User: An arginine on one strand of the addiction module toxin RelE meets two aspartates and a tryptophan from a 77-residue minibinder.

The target, RelE: MAFRVEFSELAAEEFRKLDKPVRERIARKLQTVALNPSRYLTRLSSVEAFKLRVGNYRAIVDVAWEQKMIYVLSVGHRSTVYR

The starting binder: HNYTPEEMAEINDDFRWLAGHIKGFATQAAKESTGRRRELALELLEVIKEFEAAPDSEESELMKKILALFFKVQAAQ

Here is the predicted structure of the unmutated complex.
Amino acid sequence: MAFRVEFSELAAEEFRKLDKPVRERIARKLQTVALNPSRYLTRLSSVEAFKLRVGNYRAIVDVAWEQKMIYVLSVGHRSTVYR
Amino acid sequence: HNYTPEEMAEINDDFRWLAGHIKGFATQAAKESTGRRRELALELLEVIKEFEAAPDSEESELMKKILALFFKVQAAQ
Repeated sequence: MAFRVEFSELAAEEFRKLDKPVRERIARKLQTVALNPSRYLTRLSSVEAFKLRVGNYRAIVDVAWEQKMIYVLSVGHRSTVYR
Repeated sequence: HNYTPEEMAEINDDFRWLAGHIKGFATQAAKESTGRRRELALELLEVIKEFEAAPDSEESELMKKILALFFKVQAAQ
């Protein structure tokens, strides 16, 4: 059974601001990852979080394995700098 | 797991990237919220400041603390 995908408040706002084609690419990738998260996610080994790459964009997610949920913490262009 | 220097540089970049995005969120939350949510957002900003000044050896523990507070801010009204 596929994992549910939920967005943090931050990630939802960031996702909404992306160009539509980019949003569609990221959504399709998240759907694919949700079918088998352990196959597709790259763990940030010093933190219990995972990086997902989609072209020049990245999403950092938390995974609640027992609840079968992927929680998108933040998403955006890998070169975007916030102050 | 043993990481190459290049892999460690990417992990550090990911931590800094994430901390920056969360900093923007926490700044806005502190401005727009009151009560517990505002207090947690201010605490989160303090830990992010600590993260920005920290040596690499402290980054993972501080990022864990950042994420814990980030979840708490979102759960608070």

Expert: Every structure and outcome here is computed, with nothing measured. Each design is built on the running best and compared with it. Swapped residues are the binder's, and the residues they touch are the target's.

User: Phe15 rests against Leu44 and Val47, and Phe70 against Ser8, Leu10 and Leu73. How do leucine in place of Phe15 and lysine in place of Phe70 alter the interaction?

Expert: The predicted interaction is greatly diminished, and no reliable pose emerges. Shrinking one hydrophobic contact and charging another probably hurts, though the effects cannot be separated.

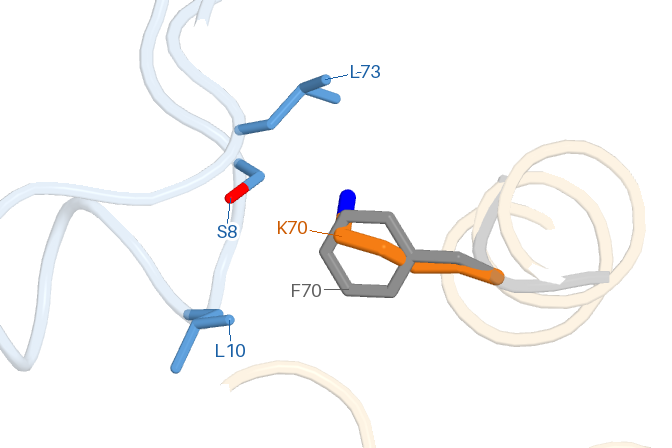
Lysine in place of Phe70, overlaid on the earlier pose, with the old side chain gray, the new orange, and target Ser8, Leu10 and Leu73 blue. Each close-up shows one of several predicted models, with close polar atoms joined by dashes; a bond that most other predictions lack is treated as absent in the text.

User: Ala29, on helix 1, has no steady contact. Does lysine in its place weaken binding?

Expert: No, predicted binding is stronger, and this becomes the running best. Lys29 forms a salt bridge with Glu9, apparently supplying the reach and charge alanine lacks.

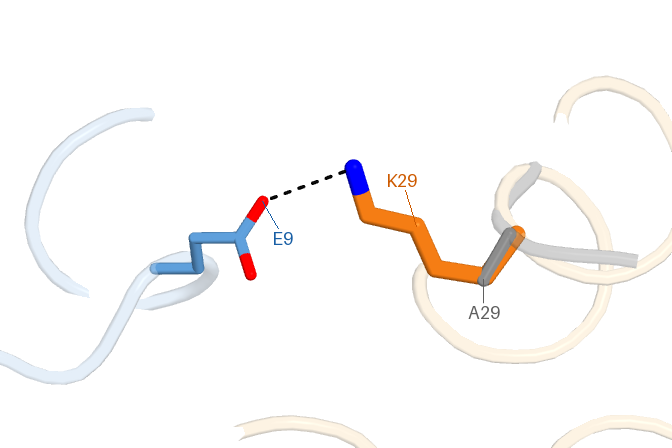
Lysine in place of Ala29, with target Glu9.

User: Try leucine in place of Lys23, aspartate in place of Arg37 and leucine in place of Met63. Lys23 has no partner, Arg37 pairs with Glu9, and Met63 touches Val47. Stronger, weaker or unchanged?

Expert: Much weaker, as modelled. Leu23 stays free and Leu63 still meets Val47, but Asp37 loses the salt bridge. Reversing that charge is a plausible cause.

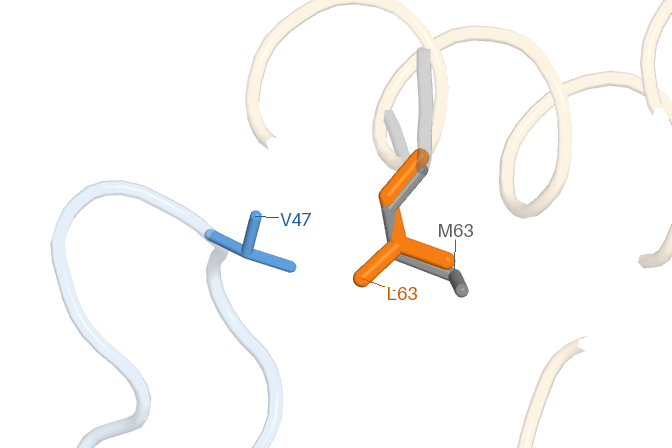
Leucine in place of Met63, with target Val47.

User: Trp17, on helix 1, covers Arg58, Ile60 and Ser74 through Gly76, and hydrogen-bonds to the His77 backbone. Ser60 grazes the Ser45 to Val47 loop. What happens with phenylalanine in place of Trp17 and glutamate in place of Ser60?

Expert: Predicted affinity falls, although Glu60 hydrogen-bonds to Ser45 and Ser46. Phe17 covers less and lacks the indole NH for bonding to backbone, which may outweigh that gain.

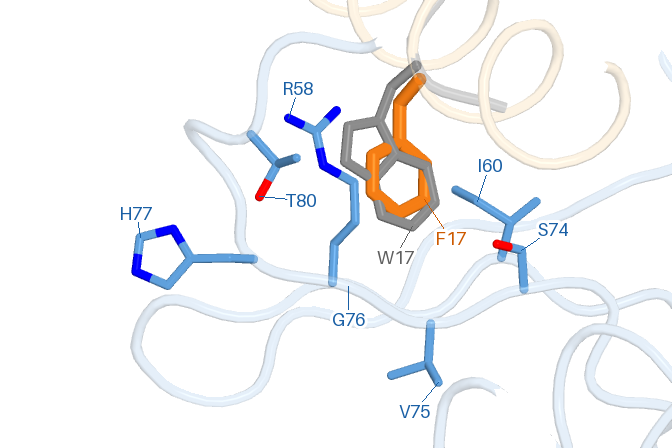
Phenylalanine in place of Trp17, with target Arg58, Ile60 and His77.

User: Gly20 skims Tyr82, Ile22 skims Leu10, and Gln74 bonds to the Glu9 backbone. Describe the effect of alanine in place of Gly20, methionine in place of Ile22 and tyrosine in place of Gln74.

Expert: Predicted affinity falls sharply. Ala20 adds little, Met22 reaches Leu73, and Tyr74 lies against Ser8 and Glu9. The new packing may not repay the lost hydrogen bond.

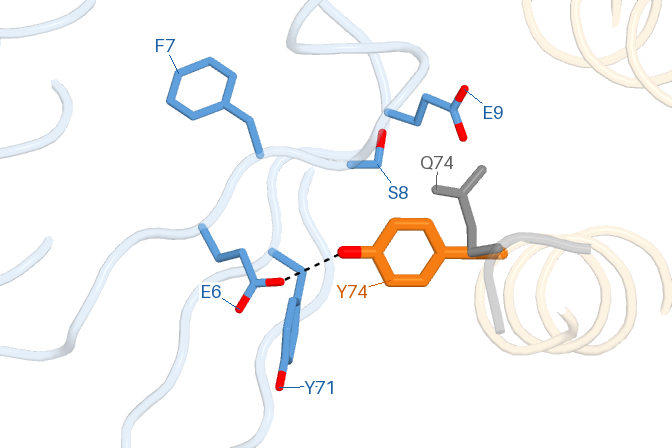
Tyrosine in place of Gln74, with target Ser8, Glu9 and Tyr71.

User: Phe25 touches Glu9 and Leu10, Trp17 spans the strands, and Gly20 sits near Tyr82. How do phenylalanine in place of Trp17, valine in place of Gly20 and tryptophan in place of Phe25 alter the interaction?

Expert: The modelled interaction is greatly diminished. Trp25 keeps the same partners, but Phe17 loses the His77 bond and Val20 holds no contact, making those two likelier causes.

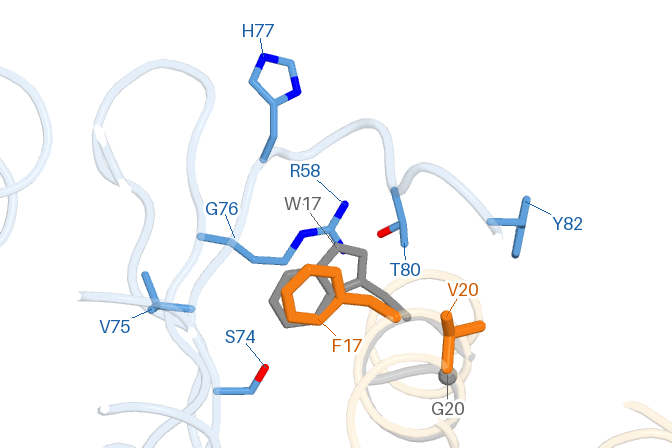
Phenylalanine in place of Trp17 and valine in place of Gly20, with target Arg58, His77 and Tyr82.

User: Asp13 pairs with Arg58 and Arg37 with Glu9, while Phe70 covers Ser8, Leu10 and Leu73. Do asparagine in place of Asp13, histidine in place of Arg37 and tyrosine in place of Phe70 weaken binding?

Expert: Yes, predicted binding is far weaker. Tyr70 adds hydrogen bonds to Ser8 and the Leu73 backbone, but both salt bridges vanish, probably costing more.

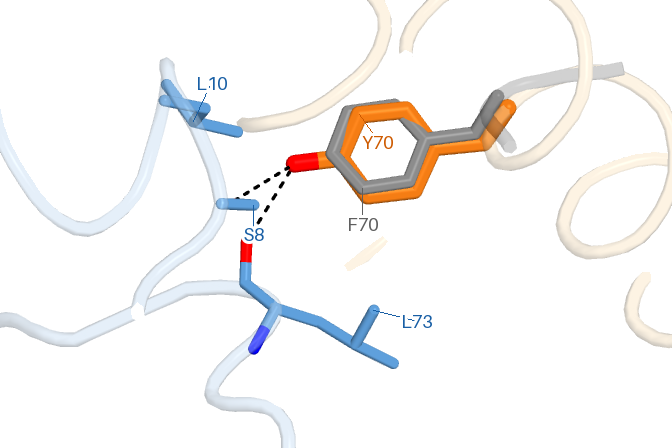
Tyrosine in place of Phe70, with target Ser8, Leu10 and Leu73.

User: On helix 3, Ser60 grazes the loop, Glu61 is free, and Phe71 touches Asp62, Tyr71 and Leu73. Take alanine in place of Ser60, glutamine in place of Glu61 and arginine in place of Phe71. Stronger, weaker or unchanged?

Expert: About unchanged in prediction, so the running best stays. Ala60 and Gln61 gain no contacts, and Arg71 exchanges packing for a salt bridge with Asp62, seemingly an even trade.

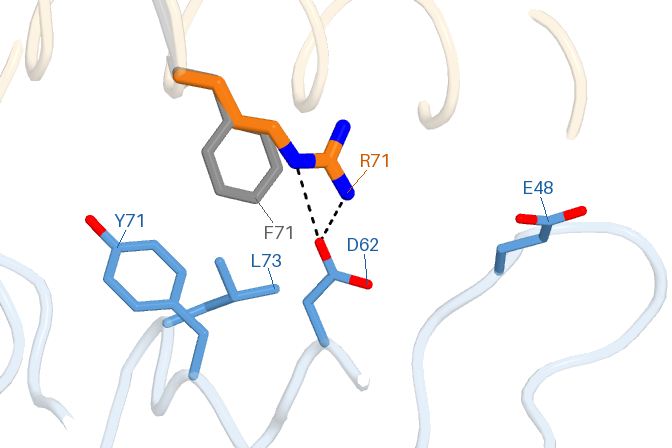
Arginine in place of Phe71, with target Asp62, Tyr71 and Leu73.

User: Ile11 touches Leu44 and Ser45, and His21 hydrogen-bonds to Glu14 and Ser74. What happens with histidine in place of Ile11 and leucine in place of His21?

Expert: Computed affinity drops steeply, and the binder's placement becomes uncertain. Leucine cannot make those hydrogen bonds, and histidine may suit Leu44 poorly.

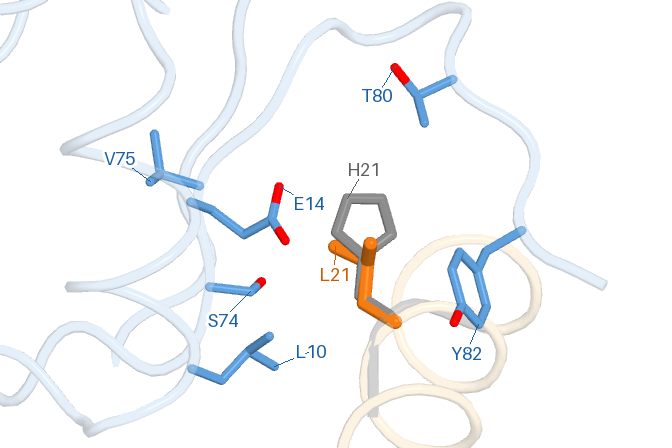
Leucine in place of His21, with target Glu14, Ser74 and Thr80.

User: Asp14 bridges Lys51 and Arg58, Lys29 pairs with Glu9, and Leu67 touches Leu73. Describe the effect of valine in place of Asp14, glutamine in place of Lys29 and methionine in place of Leu67.

Expert: Predicted affinity falls sharply. There is no trustworthy pose to inspect, but removing charged partners from both ends of the site is a likely reason.

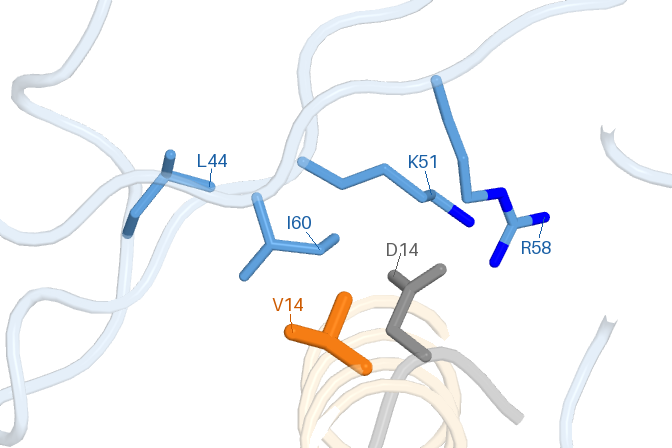
Valine in place of Asp14, with target Leu44, Lys51 and Arg58.

User: Gly20 still skims Tyr82, and Phe71 meets Asp62, Tyr71 and Leu73. How do serine in place of Gly20 and lysine in place of Phe71 alter the interaction?

Expert: The predicted interaction is enhanced, and both swaps join the running best. Ser20 touches Val81 and bonds to the Tyr82 backbone, Lys71 pairs with Asp62, and binder His21 gains a bond to the Thr80 backbone. Any of these polar links may contribute.

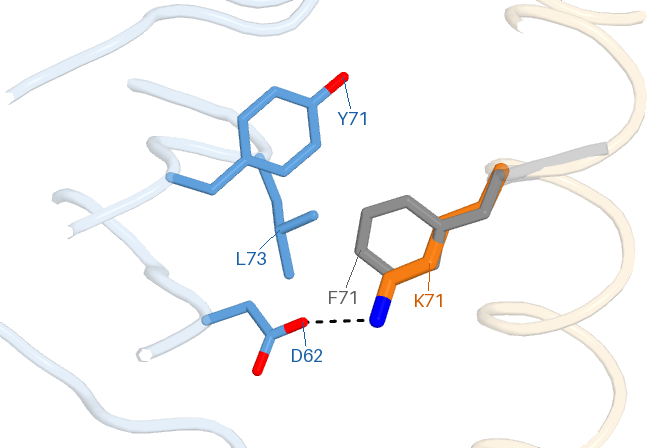
Lysine in place of Phe71, with target Asp62, Tyr71 and Leu73.

User: Phe25 lies against Glu9 and Leu10, and Ser60 now hydrogen-bonds to Ser46. Do valine in place of Phe25 and threonine in place of Ser60 weaken binding?

Expert: Yes, modelled binding is much weaker. Val25 reaches only Leu10, and Thr60 merely brushes the loop. Less coverage and the missing bond could both matter.

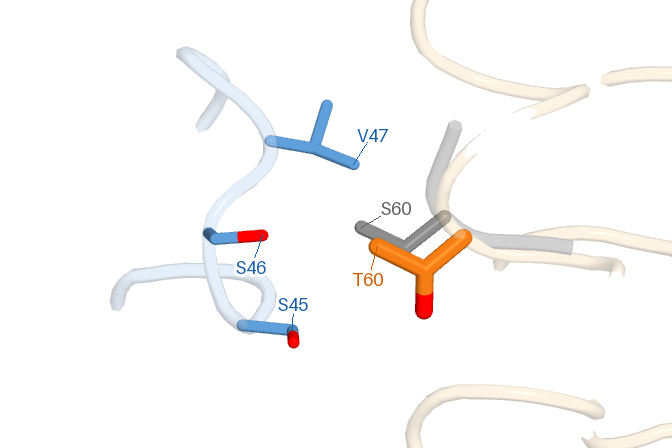
Threonine in place of Ser60, with target Ser45, Ser46 and Val47.

User: Tyr3, in a loop, bonds to the Ser45 backbone, Glu10 currently has no steady partner, and Ile11 touches Leu44 and Ser45. Take phenylalanine in place of Tyr3, arginine in place of Glu10 and leucine in place of Ile11. Stronger, weaker or unchanged?

Expert: Weaker, as predicted. Phe3 and Arg10 find no partner, and Leu11 keeps only Leu44. Letting go of Ser45 may explain it.

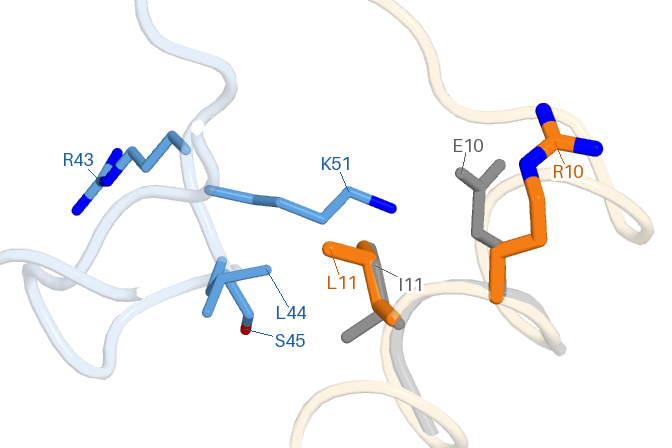
Leucine in place of Ile11 and arginine in place of Glu10, with target Arg43, Leu44, Ser45 and Lys51.

User: Trp17 bonds to the backbone of His77 and Thr80, Ser20 to that of Tyr82, and Gln74 to Tyr71 and the Glu9 backbone. What happens with phenylalanine in place of Trp17 and valine in place of both Ser20 and Gln74?

Expert: Expected affinity falls. Phe17 still lies on the strands, but the valines make little or no contact. None of these side chains can hydrogen-bond, which probably accounts for the loss.

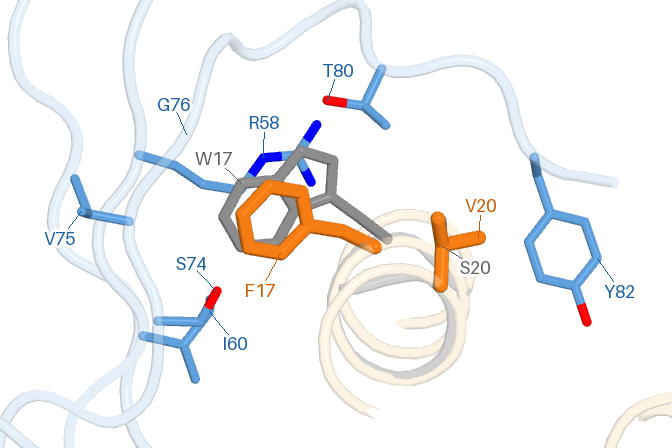
Phenylalanine in place of Trp17 and valine in place of Ser20, with target Arg58, Thr80 and Tyr82.

User: On helix 1, Leu18 touches Ile60, Gly24 is free, and Phe25 meets Glu9 and Leu10. Describe the effect of phenylalanine in place of Leu18, arginine in place of Gly24 and tryptophan in place of Phe25.

Expert: Predicted affinity rises, and all three enter the running best. Phe18 extends from Ile60 to Leu73 and Ser74, Arg24 leans on Tyr82, and Trp25 keeps the same partners. Broader packing seems to outweigh placing Arg24 near the target's positive Lys17 and losing Ser60's bond to Ser46.

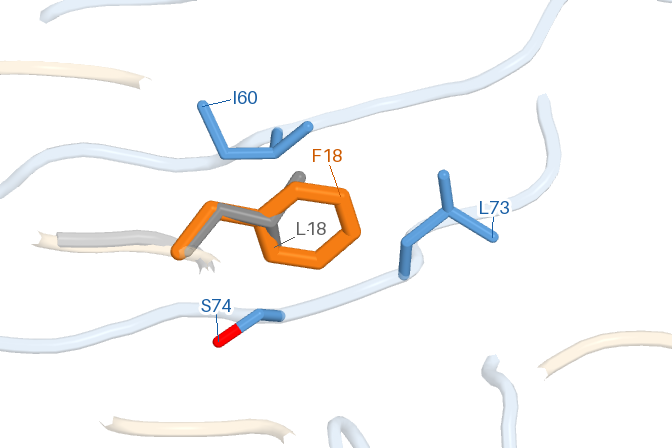
Phenylalanine in place of Leu18, with target Ile60, Leu73 and Ser74.

User: Trp17 spans Arg58, Ile60 and Ser74 through Arg78, and Phe70 covers Ser8, Leu10 and Leu73. How do glutamate in place of Trp17 and tryptophan in place of Phe70 alter the interaction?

Expert: The computed interaction is greatly diminished, with no dependable pose. Glutamate probably cannot replace the broad ring, and Trp70 may crowd its patch.

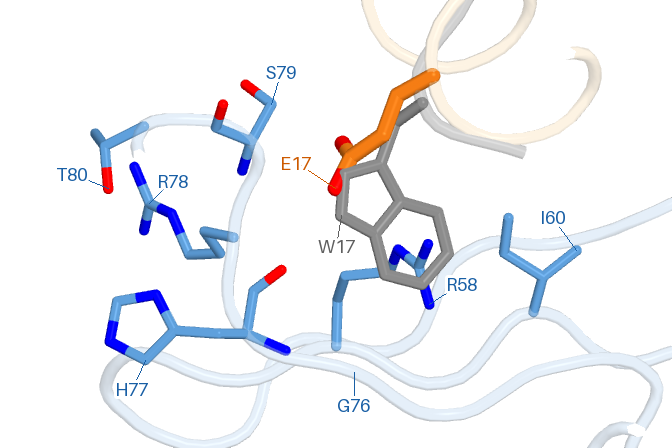
Glutamate in place of Trp17, with target Arg58, Ile60, His77 and Arg78.

User: His21 bonds to Glu14, Ser74 and the Thr80 backbone, and touches Tyr82. Does methionine in place of His21 weaken binding?

Expert: Yes, predicted binding is weaker. Met21 rests against Glu14 and Tyr82 without those bonds. Binder Arg24 and Lys29 gain salt bridges to Glu14 and Glu13 respectively, apparently too little to replace histidine's network.

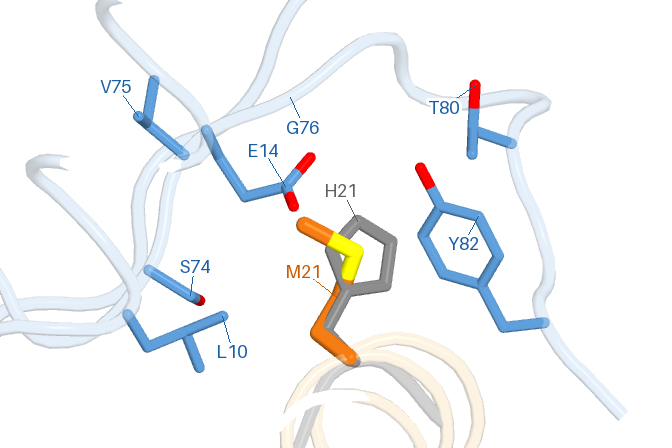
Methionine in place of His21, with target Glu14, Ser74, Thr80 and Tyr82.

User: Which design is best overall, and what does this target want?

Expert: The best carries Phe18, Ser20, Arg24, Trp25, Lys29 and Lys71. It is predicted to bind far better than the start, with a confidently modelled interface.

Its sequence: HNYTPEEMAEINDDFRWFASHIKRWATQKAKESTGRRRELALELLEVIKEFEAAPDSEESELMKKILALFKKVQAAQ

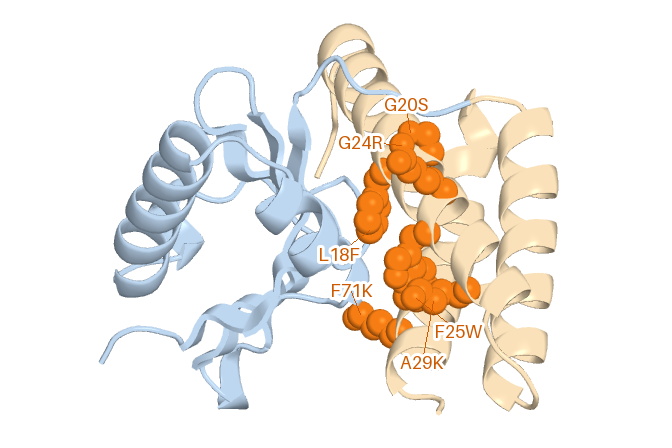
The final complex, with the target pale blue, the binder pale orange, and side chains that differ from the start as orange spheres.

The predictions favor a first helix that combines broad rings with hydrogen bonds: Trp17 and Phe18 over the target's strands, a small polar Ser20 by its tail, His21 between target Glu14 and Ser74, and an aromatic at position 25 over target Leu10. On helix 3, they favor keeping Phe70 against the target's leucines and a hydrogen-bonding Gln74. Binder Tyr3, Ile11 and Phe15 hold the loop around target Leu44.

They also favor matched charges: binder Asp13 and Asp14 facing target Arg58, binder Lys29 and Arg37 facing target Glu9, and binder Lys71 facing target Asp62.

Designs that shrink the rings at 17 or 25, remove those charges, or exchange hydrogen bonds for nonpolar contact are predicted to fare worse. Only positions 21 and 29 are swapped alone, so the other preferences are inferred from grouped swaps.